Engineer: The target is a cytidine deaminase family protein from Actinomycetes: MANAWPLPNVPADELDRELMEEATTLLLSRRRAGFHSVAAVALASSGRRYASLDVRSRKNSVCAEPGAIAAAHSVGDYDIRRIAAVVLVGPDGRTGLISPCGSCRELINYQSPDCEILFDVGGRMARIKSRDLFPFGDIAGQPEISGPPRA

The starting nanobody, numbered sequentially along the chain, is: QVQLVESGGGLVQAGGSLTLSCVASGRTDDIIISGWFRQAPGKEREFVAAIFRSSGRTNYADSVKGRFTISRDDAKNTVYLQMNSLKPEETAVYYCAAVLMSLSSRLLFFQIYWGQGTQVTVSS

In silico complex, binder last:
């Protein structure tokens, strides 16, 4: 793991712990060995929560975060405020927080650049905005750009 | 280490009720999720219910919603499962589970621990 980079972040709150607990419960209650190793929960601005497991395949695995976002969008919840994800870390049922991969960071940032993602920062839970995890990315409804907007 | 000890299992007629208890000892302050799973002969262990330490919110398998209730007594480090309107297909060994948070090598880990299980038999 990288050292704690001085990225803007805020300490986790009770809601973040709930999202982590929900992701953990989904993973441990519904995973099938060989098919699933990650669960994610997305909180929409409506206050509703959407959850998904990852789906493994030989060449085109689907991450859990896109699944949760797709579920939200499918019922009209487009603005994703927070995401937490948990991964199996070993064969003994141990799990931990996991940050989104590069493609998930692009997806989250494109749809909801102010979405806050739950991270393990040196043994502490913290939230980091999606735009800080995928700088200079395109945002839905904006012209394609190579850098952030200027004030 | 945490130890989880279930009690309250037994034989009950279909439509009846039963309360399971799980007493935790050891690292009980590190528990973040408590719950119940069950395993019928020849089947995989399946989730029944969970209760979250942080909020007290509960989560249930669809097959038991409205009939089962999970609760906690923090003073006794005990988790309960109230099972009402029991069906013969709910005959299984019921396992108490707890997920504990720990810090290792500057990372957070969440480890599930299991009780020994208690038999519930629902006769028709």
């Amino acid at each position: 793991m990288a050292n704690a980079w001085p990225l803007p972040n805020v300490p986790a709150d009770e809601l973040d712990r709930e999202l982590m607990e929900e992701a953990t419960t989904l993973l441990l209650s519904r995973r099938r060995a060989g098919f699933h190793s990650v669960a994610a929960v997305a909180l929409a601005s409506s206050g509703r929560r959407y959850a998904s497991l990852d789906v493994r395949s030989r060449k085109n695995s689907v991450c859990a975060e896109p699944g949760a976002i797709a579920a939200a969008h499918s019922v009209g919840d487009y603005d994703i405020r927070r995401i937490a994800a948990v991964v199996l870390v070993g064969p003994d049922g141990r799990t931990g927080l996991i940050s989104p991969c590069g493609s998930c960071r692009e997806l989250i940032n494109y749809q909801s650049p102010d979405c806050e993602i739950l991270f393990d920062v040196g043994g502490r839970m913290a939230r980091i905005k999606s735009r800080d995890l995928f700088p200079f990315g395109d945002i839905a409804g904006q012209p394609e750009i190579s850098g952030p907007p200027r004030a | 280490q945490v130890q989880l000890v279930e009690s309250g299992g037994g034989l009950v007629q279909a439509g009846g009720s039963l309360t399971l208890s799980c007493v935790a000892s050891g690292r009980t302050d590190d528990i973040i999720i408590s719950g119940w799973f069950r395993q019928a002969p020849g089947k995989e262990r399946e989730f029944v219910a969970a209760i979250f330490r942080s909020s007290g919110r509960t989560n249930y398998a669809d097959s038991v919603k409205g009939r089962f209730t999970i609760s906690r007594d923090d003073a006794k480090n005990t988790v309960y499962l109230q099972m009402n309107s029991l069906k013969p297909e709910e005959t299984a060994v019921y396992y108490c589970a707890a997920v504990l948070m720990s810090l290792s090598s500057r990372l957070l880990f969440f480890q599930i621990y299991w009780g020994q299980g208690t038999q519930v038999t629902v006769s028709s």

Analyst: Every structure and binding outcome here comes from computation rather than measurement.

Engineer: What happens to binding when the binder carries arginine 57 to glutamine and leucine 108 to aspartate? In CDR2, Arg57 forms a salt bridge with target Glu22, near Arg49. In CDR3, Leu108 contacts target Asp120, Gly123 and Met125.

Analyst: Predicted binding deteriorates sharply, and no reliable pose emerges. Losing the salt bridge could hurt, as could putting a negative charge beside Asp120.

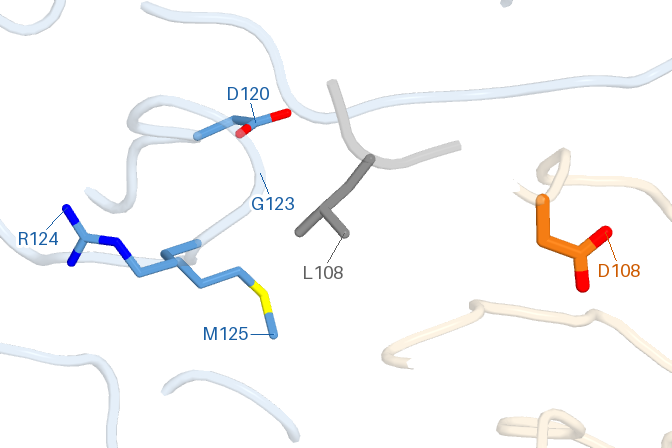
Leucine 108 to aspartate, overlaid on the earlier pose near Asp120 and Met125, with the old side chain gray, the new orange and target residues blue. Throughout, dashed lines are the polar contacts of just the one model drawn; the text counts only contacts that most of the models share.

Engineer: Is the binder improved by phenylalanine 52 to tryptophan and arginine 106 to glutamate? Phe52 lies against the target helix at Glu21, Glu22 and Thr25, while Arg106 hydrogen-bonds to target Gly123, backbone to backbone.

Analyst: It appears not; modelled binding is far worse, without a dependable structure. Tryptophan may crowd the helix, or glutamate may repel target Asp120.

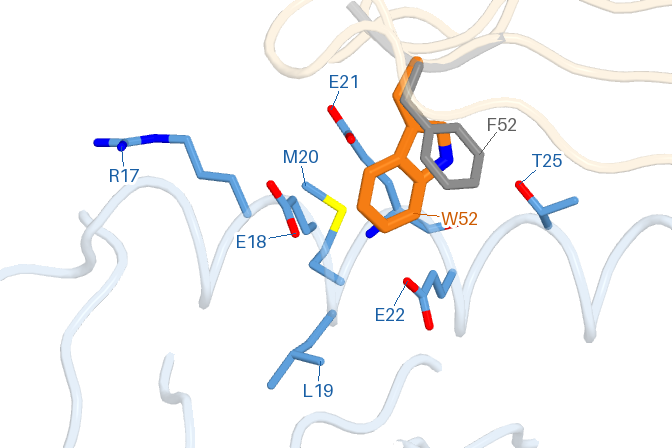
Phenylalanine 52 to tryptophan, overlaid on the earlier pose near target Glu21, Glu22 and Thr25.

Engineer: Would I regret ordering isoleucine 33 to tyrosine, arginine 57 to tyrosine and isoleucine 112 to histidine? Ile33, in CDR1, touches target Glu21 and Thr24, Arg57 pairs with Glu22, and Ile112 meets Leu28 and Gly93.

Analyst: Probably; predicted binding gets much worse, and the placement is uncertain. Rings replace two aliphatic contacts and a salt bridge at once, so I cannot single out a cause.

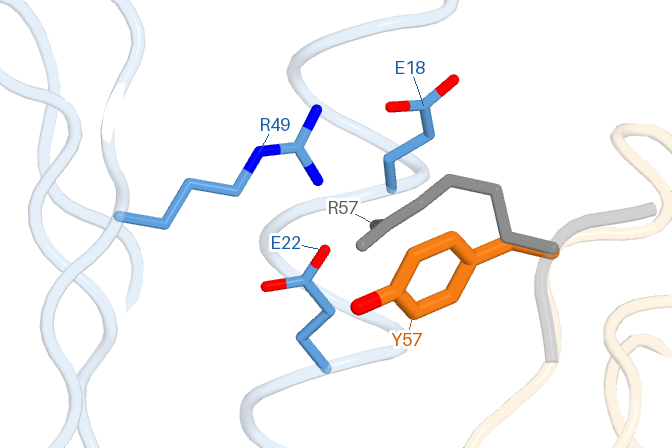
Arginine 57 to tyrosine, overlaid on the earlier pose near target Glu22 and Arg49.

Engineer: Do serine 54 to threonine and leucine 103 to isoleucine tend to improve or spoil binding? Ser54 hydrogen-bonds to target Glu21, and Leu103 rests on Gly123.

Analyst: They seem to do neither in the prediction. Thr54 trades its hydrogen bond for contact with target Glu14, perhaps an even exchange, and Ile103 still reaches Gly123. The starting design remains the baseline.

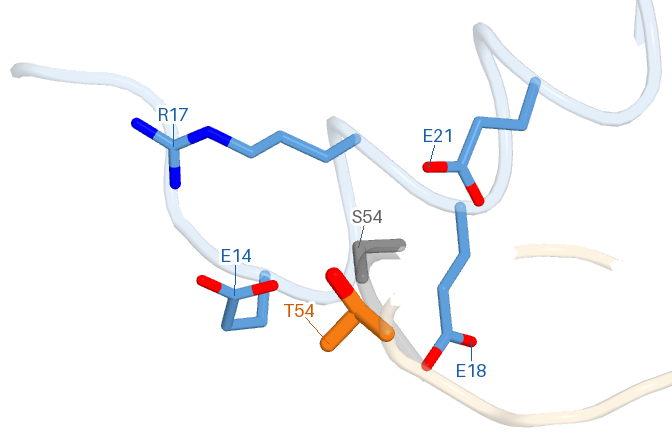
Serine 54 to threonine, with target Glu14, Glu18 and Glu21.

Engineer: What happens with arginine 106 to glycine and leucine 107 to arginine? Arg106 has its backbone bond to target Gly123, and Leu107 only grazes Asp120 and Gly123.

Analyst: Binding probably improves, by the computation, and this becomes the baseline. Gly106 keeps the bond, which needs no side chain. Arg107 just brushes target Leu97, Asp120 and Gly123. A positive charge near Asp120 could help, but the contacts explain little.

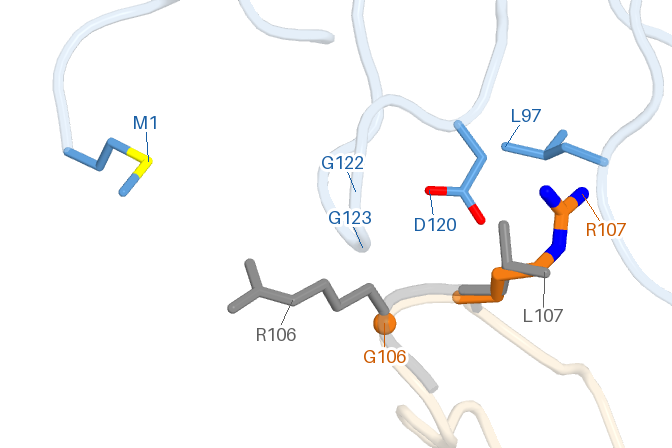
Arginine 106 to glycine and leucine 107 to arginine, with target Leu97, Asp120 and Gly123.

Engineer: Is that baseline improved by serine 54 to tyrosine and isoleucine 112 to threonine? Ser54 bonds to target Glu21, and Ile112 leans on Leu28 and Gly93.

Analyst: It appears not; expected binding worsens greatly, with no credible pose. Tyrosine may be too bulky against the helix, while threonine offers Leu28 less nonpolar surface.

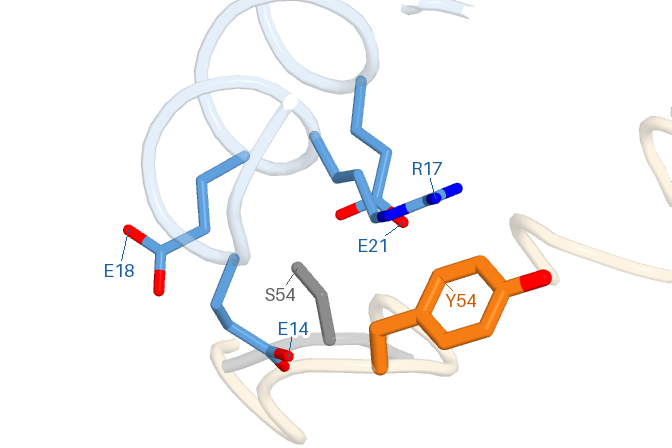
Serine 54 to tyrosine, with target Glu14, Glu18 and Glu21.

Engineer: Would I regret methionine 101 to glutamate, leucine 103 to threonine and isoleucine 112 to leucine? Met101 hardly reaches target Met125, Leu103 touches Gly123, and Ile112 contacts Leu28 and Gly93.

Analyst: No, predicted binding improves, and all three enter the baseline. Glu101 forms a salt bridge with target Arg17. Leu112 keeps both contacts and adds a backbone hydrogen bond to Gly93, while Thr103 nearly lets go of Gly123. Binder Phe110 also reaches target Met125. The new bonds plausibly help, though their shares are unknown.

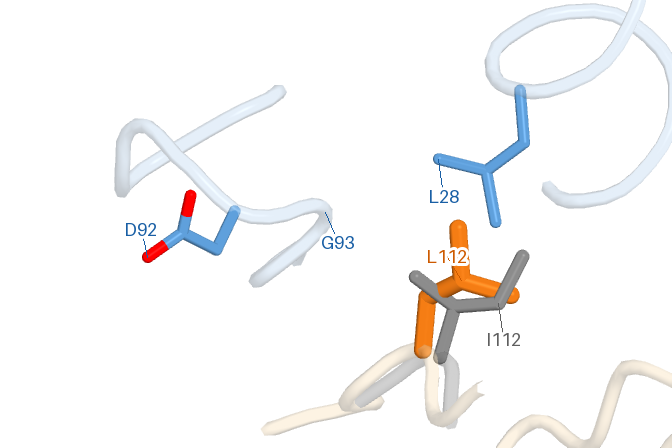
Isoleucine 112 to leucine, with target Leu28, Asp92 and Gly93.

Engineer: Do phenylalanine 52 to tyrosine, phenylalanine 110 to leucine and leucine 112 to phenylalanine improve or spoil binding? Phe52 covers target Glu21, Glu22 and Thr25. Phe110 nestles among Met20, Gly96, Leu97 and Met125, bonding to Thr95. Leu112 meets Leu28 and Gly93.

Analyst: They spoil predicted binding badly, leaving no trustworthy structure. Leucine may underfill the hydrophobic site at 110, while the larger residues at 52 and 112 may not fit.

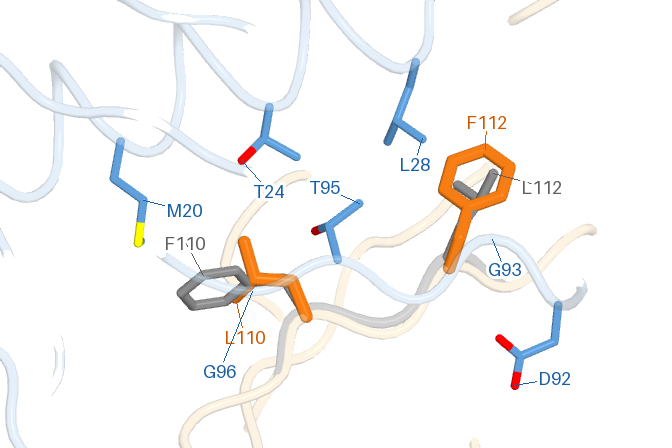
Phenylalanine 110 to leucine and leucine 112 to phenylalanine, with target Met20, Leu28 and Thr95.

Engineer: What happens with leucine 108 to glycine, phenylalanine 110 to arginine and leucine 112 to methionine? Leu108 touches target Asp120, Gly123, Arg124 and Met125, Phe110 occupies the Met20 site, and Leu112 contacts Leu28 and Gly93.

Analyst: Modelled binding deteriorates steeply, and the binder finds no convincing position. Glycine removes a packing side chain and arginine brings charge into nonpolar surroundings, either of which could undo CDR3's fit.

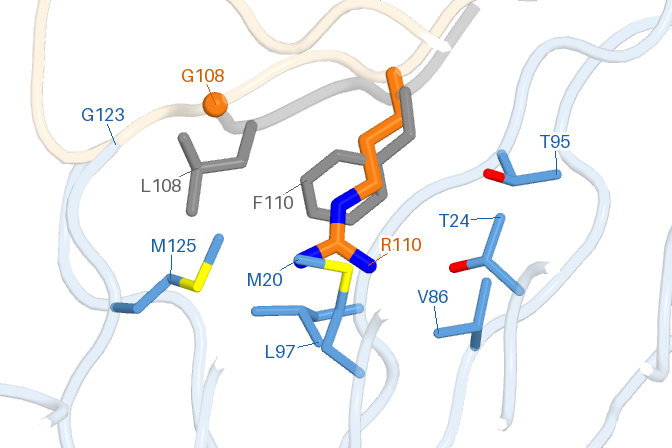
Phenylalanine 110 to arginine and leucine 108 to glycine, overlaid on the earlier pose near target Met20, Leu97 and Met125.

Engineer: Is the binder improved by phenylalanine 52 to proline, serine 54 to threonine and serine 102 to glutamate? Phe52 spans target Glu21, Glu22 and Thr25, Ser54 hydrogen-bonds to Glu21, and Ser102 has no lasting contact.

Analyst: It appears so in the prediction, making this the baseline. Pro52 touches only Glu21, Thr54 keeps its bonds and adds Glu14 and Glu18, and Glu102 pairs with target Arg94. Binder Ser55 gains a bond to Glu21, Asn59 reaches Thr25 and framework Asp62 pairs with Arg30, while Phe47 and Leu108 shed some packing. A smaller residue 52 may let CDR2 settle against the helix, though the new salt bridges could matter as much.

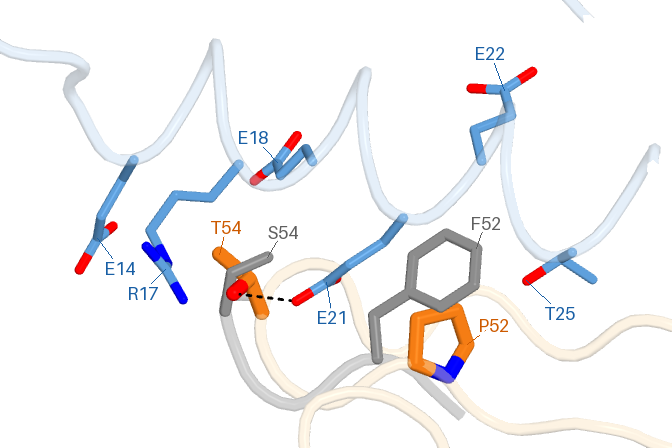
Serine 54 to threonine and phenylalanine 52 to proline, with target Glu14, Glu18 and Glu21.

Engineer: Would I regret asparagine 59 to tyrosine, glycine 106 to serine and phenylalanine 110 to tryptophan? Asn59 touches target Thr25, Gly106 bonds to Gly123, and Phe110 fills the Met20 site.

Analyst: Not really; expected binding is about unchanged, and the baseline stays. Trp110 keeps most of the packing, suggesting that another large aromatic fits. Tyr59 adds target Glu22, but the Gly123 bond and binder Glu102's salt bridge are among the losses, perhaps offsetting it.

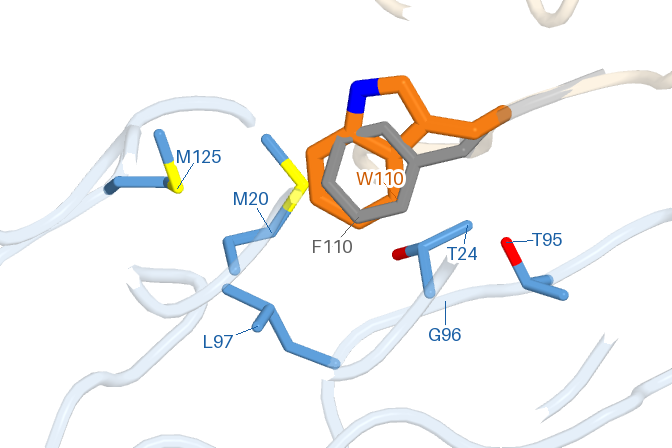
Phenylalanine 110 to tryptophan, with target Met20, Leu97 and Met125.

Engineer: Do serine 55 to threonine, leucine 108 to phenylalanine and phenylalanine 110 to aspartate improve or spoil binding? Ser55 contacts target Glu18 and Glu21, Leu108 touches Asp120, Gly123 and Met125, and Phe110 sits in its hydrophobic site.

Analyst: They spoil it severely in the model. Asp110 retains only a backbone bond to target Thr95. Phe108 adds contact with Leu97, but Thr55 loses the Glu21 bond and binder Glu102 its salt bridge. The vacated hydrophobic site is the likeliest cause.

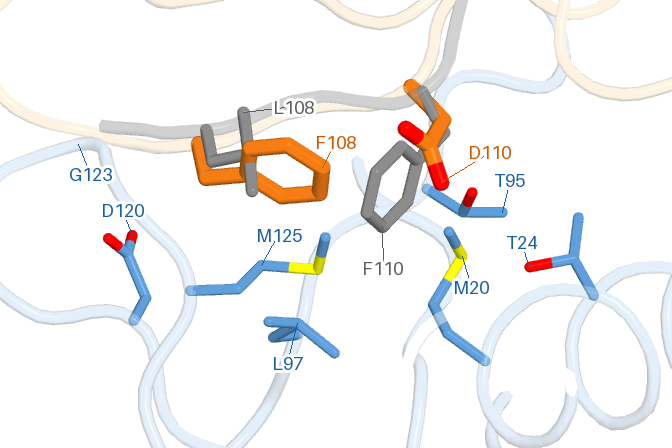
Phenylalanine 110 to aspartate and leucine 108 to phenylalanine, with target Met20, Leu97 and Met125.

Engineer: What happens with isoleucine 33 to valine, valine 99 to glutamate and glycine 106 to leucine? Ile33 rests on target Glu21 and Thr24, Val99 skims Thr24 and Leu28, and Gly106 bonds to Gly123.

Analyst: Predicted binding deteriorates greatly, with no settled pose. A charge beside Leu28 or reduced packing at 33 could be responsible; leucine's part is unclear.

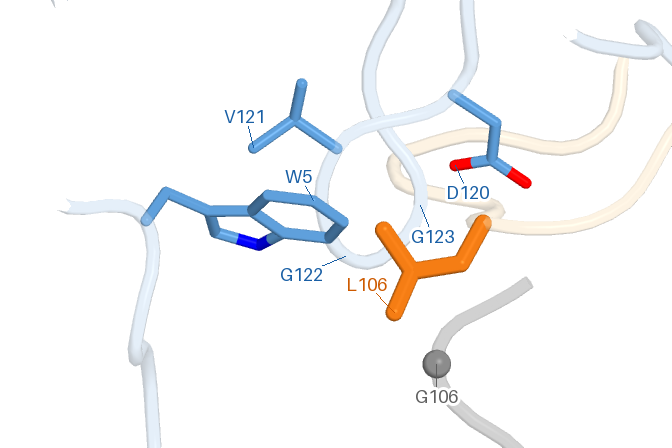
Glycine 106 to leucine, overlaid on the earlier pose near target Asp120, Gly122 and Gly123.

Engineer: Is the binder improved by glycine 106 to glutamine and arginine 107 to histidine? Gly106 bonds to target Gly123, and in this baseline Arg107 forms a salt bridge with Asp120.

Analyst: It appears not; computed binding hardly changes. Gln106 keeps the bond and adds target Gly122, and binder Phe37 reaches Leu28. Both the Asp120 and Arg94 salt bridges disappear, so neither seems indispensable.

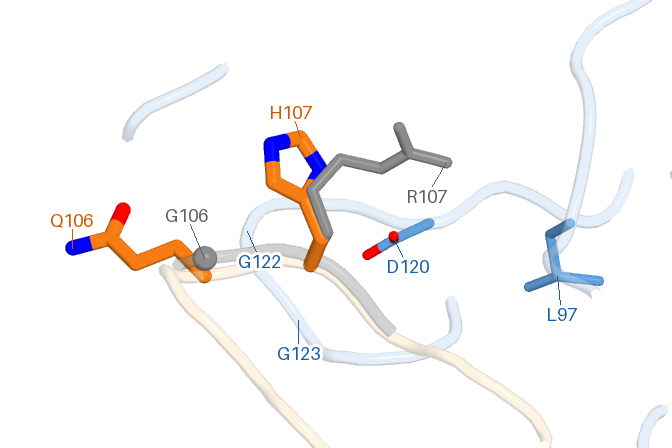
Glycine 106 to glutamine and arginine 107 to histidine, with target Asp120, Gly122 and Gly123.

Engineer: Would I regret proline 52 to alanine, serine 104 to aspartate and phenylalanine 109 to tyrosine? Pro52 touches target Glu21, Ser104 has no consistent partner, and Phe109 lies on Val89 and Arg94.

Analyst: Not really; predicted binding is much the same. Ala52 and Tyr109 preserve those contacts. Asp104 pairs with Arg94, perhaps adding little because binder Glu102 already does.

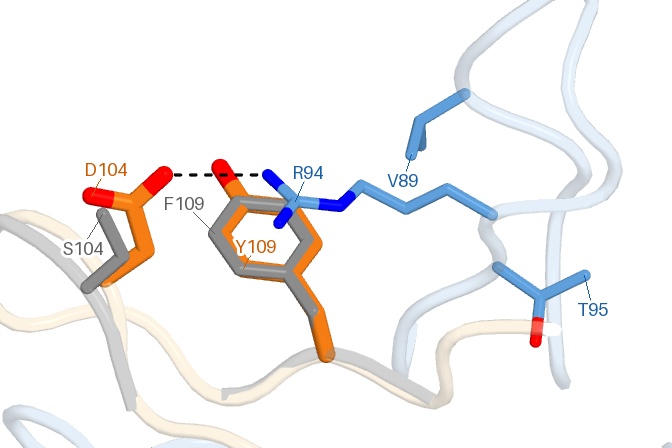
Phenylalanine 109 to tyrosine and serine 104 to aspartate, with target Val89 and Arg94.

Engineer: Do arginine 53 to phenylalanine, serine 55 to asparagine and glycine 106 to serine improve or spoil binding? Arg53 grazes target Glu21, Ser55 touches Glu18 and bonds to Glu21, and Gly106 bonds to Gly123.

Analyst: They seem to do neither in the model. Phe53 stays peripheral, and Asn55 loses the Glu21 bond. Ser106 keeps its bond and adds target Gly122, while binder Ile32 reaches Glu21. These small shifts may cancel.

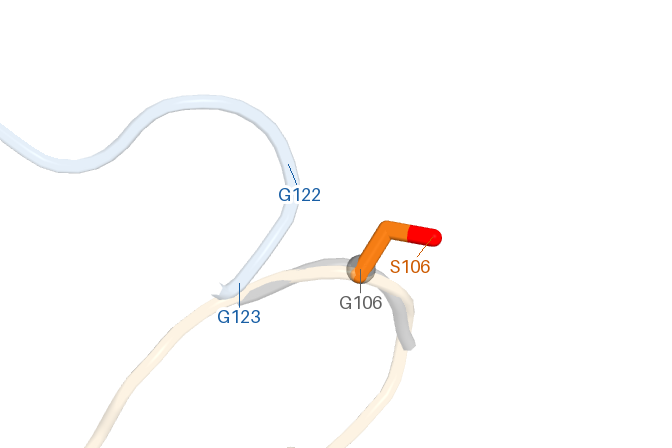
Glycine 106 to serine, with target Gly122 and Gly123.

Engineer: What happens with serine 55 to asparagine, phenylalanine 110 to arginine and leucine 112 to threonine? Ser55 contacts target Glu18 and Glu21, Phe110 occupies the hydrophobic site, and Leu112 touches Gly93.

Analyst: Expected binding deteriorates sharply. Arg110 keeps target Met20 and Thr95 but loses Gly96, Leu97 and Met125. Thr112 hydrogen-bonds to Gly93, while binder Asn55 and Thr54 loosen from Glu18. Asn55 is tolerated in the previous design, so suspicion falls on 110 and 112.

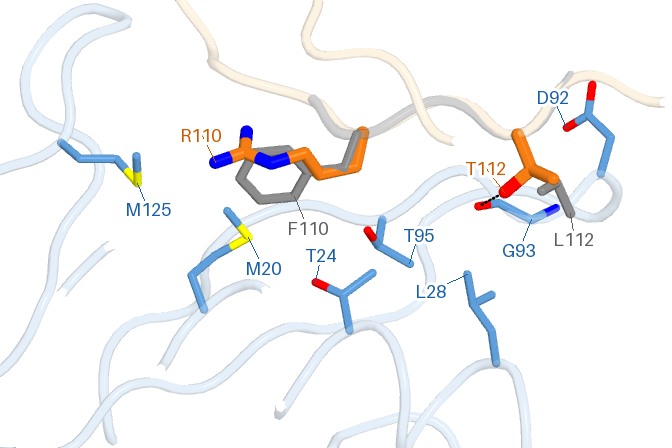
Phenylalanine 110 to arginine and leucine 112 to threonine, with target Met20, Gly93 and Met125.

Engineer: Is the binder improved by isoleucine 33 to asparagine, threonine 54 to valine and arginine 107 to lysine? Ile33 touches target Glu21 and Thr24, Thr54 contacts Glu14 and Glu18 and bonds to Glu21, and Arg107 pairs with Asp120.

Analyst: It appears not; predicted binding is far worse. Lys107 preserves the salt bridge, but Asn33 trades its packing for a hydrogen bond to target Thr25, and Val54 lacks the hydroxyl that bonds to Glu21. Either loss could explain it.

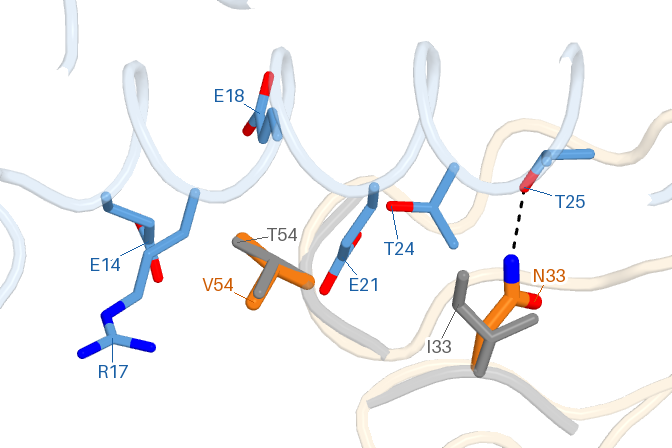
Threonine 54 to valine and isoleucine 33 to asparagine, with target Glu21, Thr24 and Thr25.

Engineer: Which design is best overall?

Analyst: The baseline carrying Pro52, Thr54, Glu101, Glu102, Thr103, Gly106, Arg107 and Leu112, which is predicted to bind far better than the start, with a confidently modelled interface: QVQLVESGGGLVQAGGSLTLSCVASGRTDDIIISGWFRQAPGKEREFVAAIPRTSGRTNYADSVKGRFTISRDDAKNTVYLQMNSLKPEETAVYYCAAVLEETSSGRLFFQLYWGQGTQVTVSS

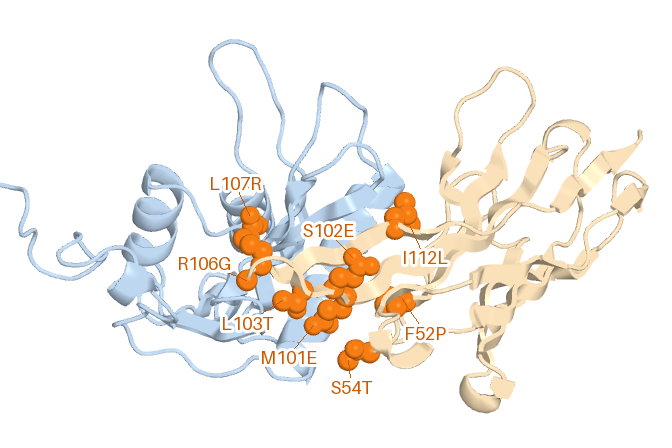
The final complex, with the target pale blue, the binder pale orange and side chains that differ from the start as orange spheres.

Engineer: What does this target want from a binder?

Analyst: The predictions favor a hydrophobic CDR3 core: phenylalanine or tryptophan at 110 against target Met20, Leu97 and Met125, an aromatic at 109 over Val89 and Arg94, and leucines at 108 and 112. Backbone hydrogen bonds to target Thr95, Asp120 and Gly123 support it, with glycine, serine or glutamine acceptable at binder 106.

Along the target helix, they favor binder Ile33, a small residue at 52 and a small hydroxyl side chain at 54 facing Glu21. Around the edge, binder Glu101, Glu102 and Arg107 complement target Arg17, Arg94 and Asp120, though not every salt bridge seems necessary.

Avoid charged or smaller residues at binder 110, enlarging 52, bulk at 54, polar residues at 112, and replacing Ile33, Arg57 or Leu108. These substitutions all come in combinations, so each individual preference remains an inference.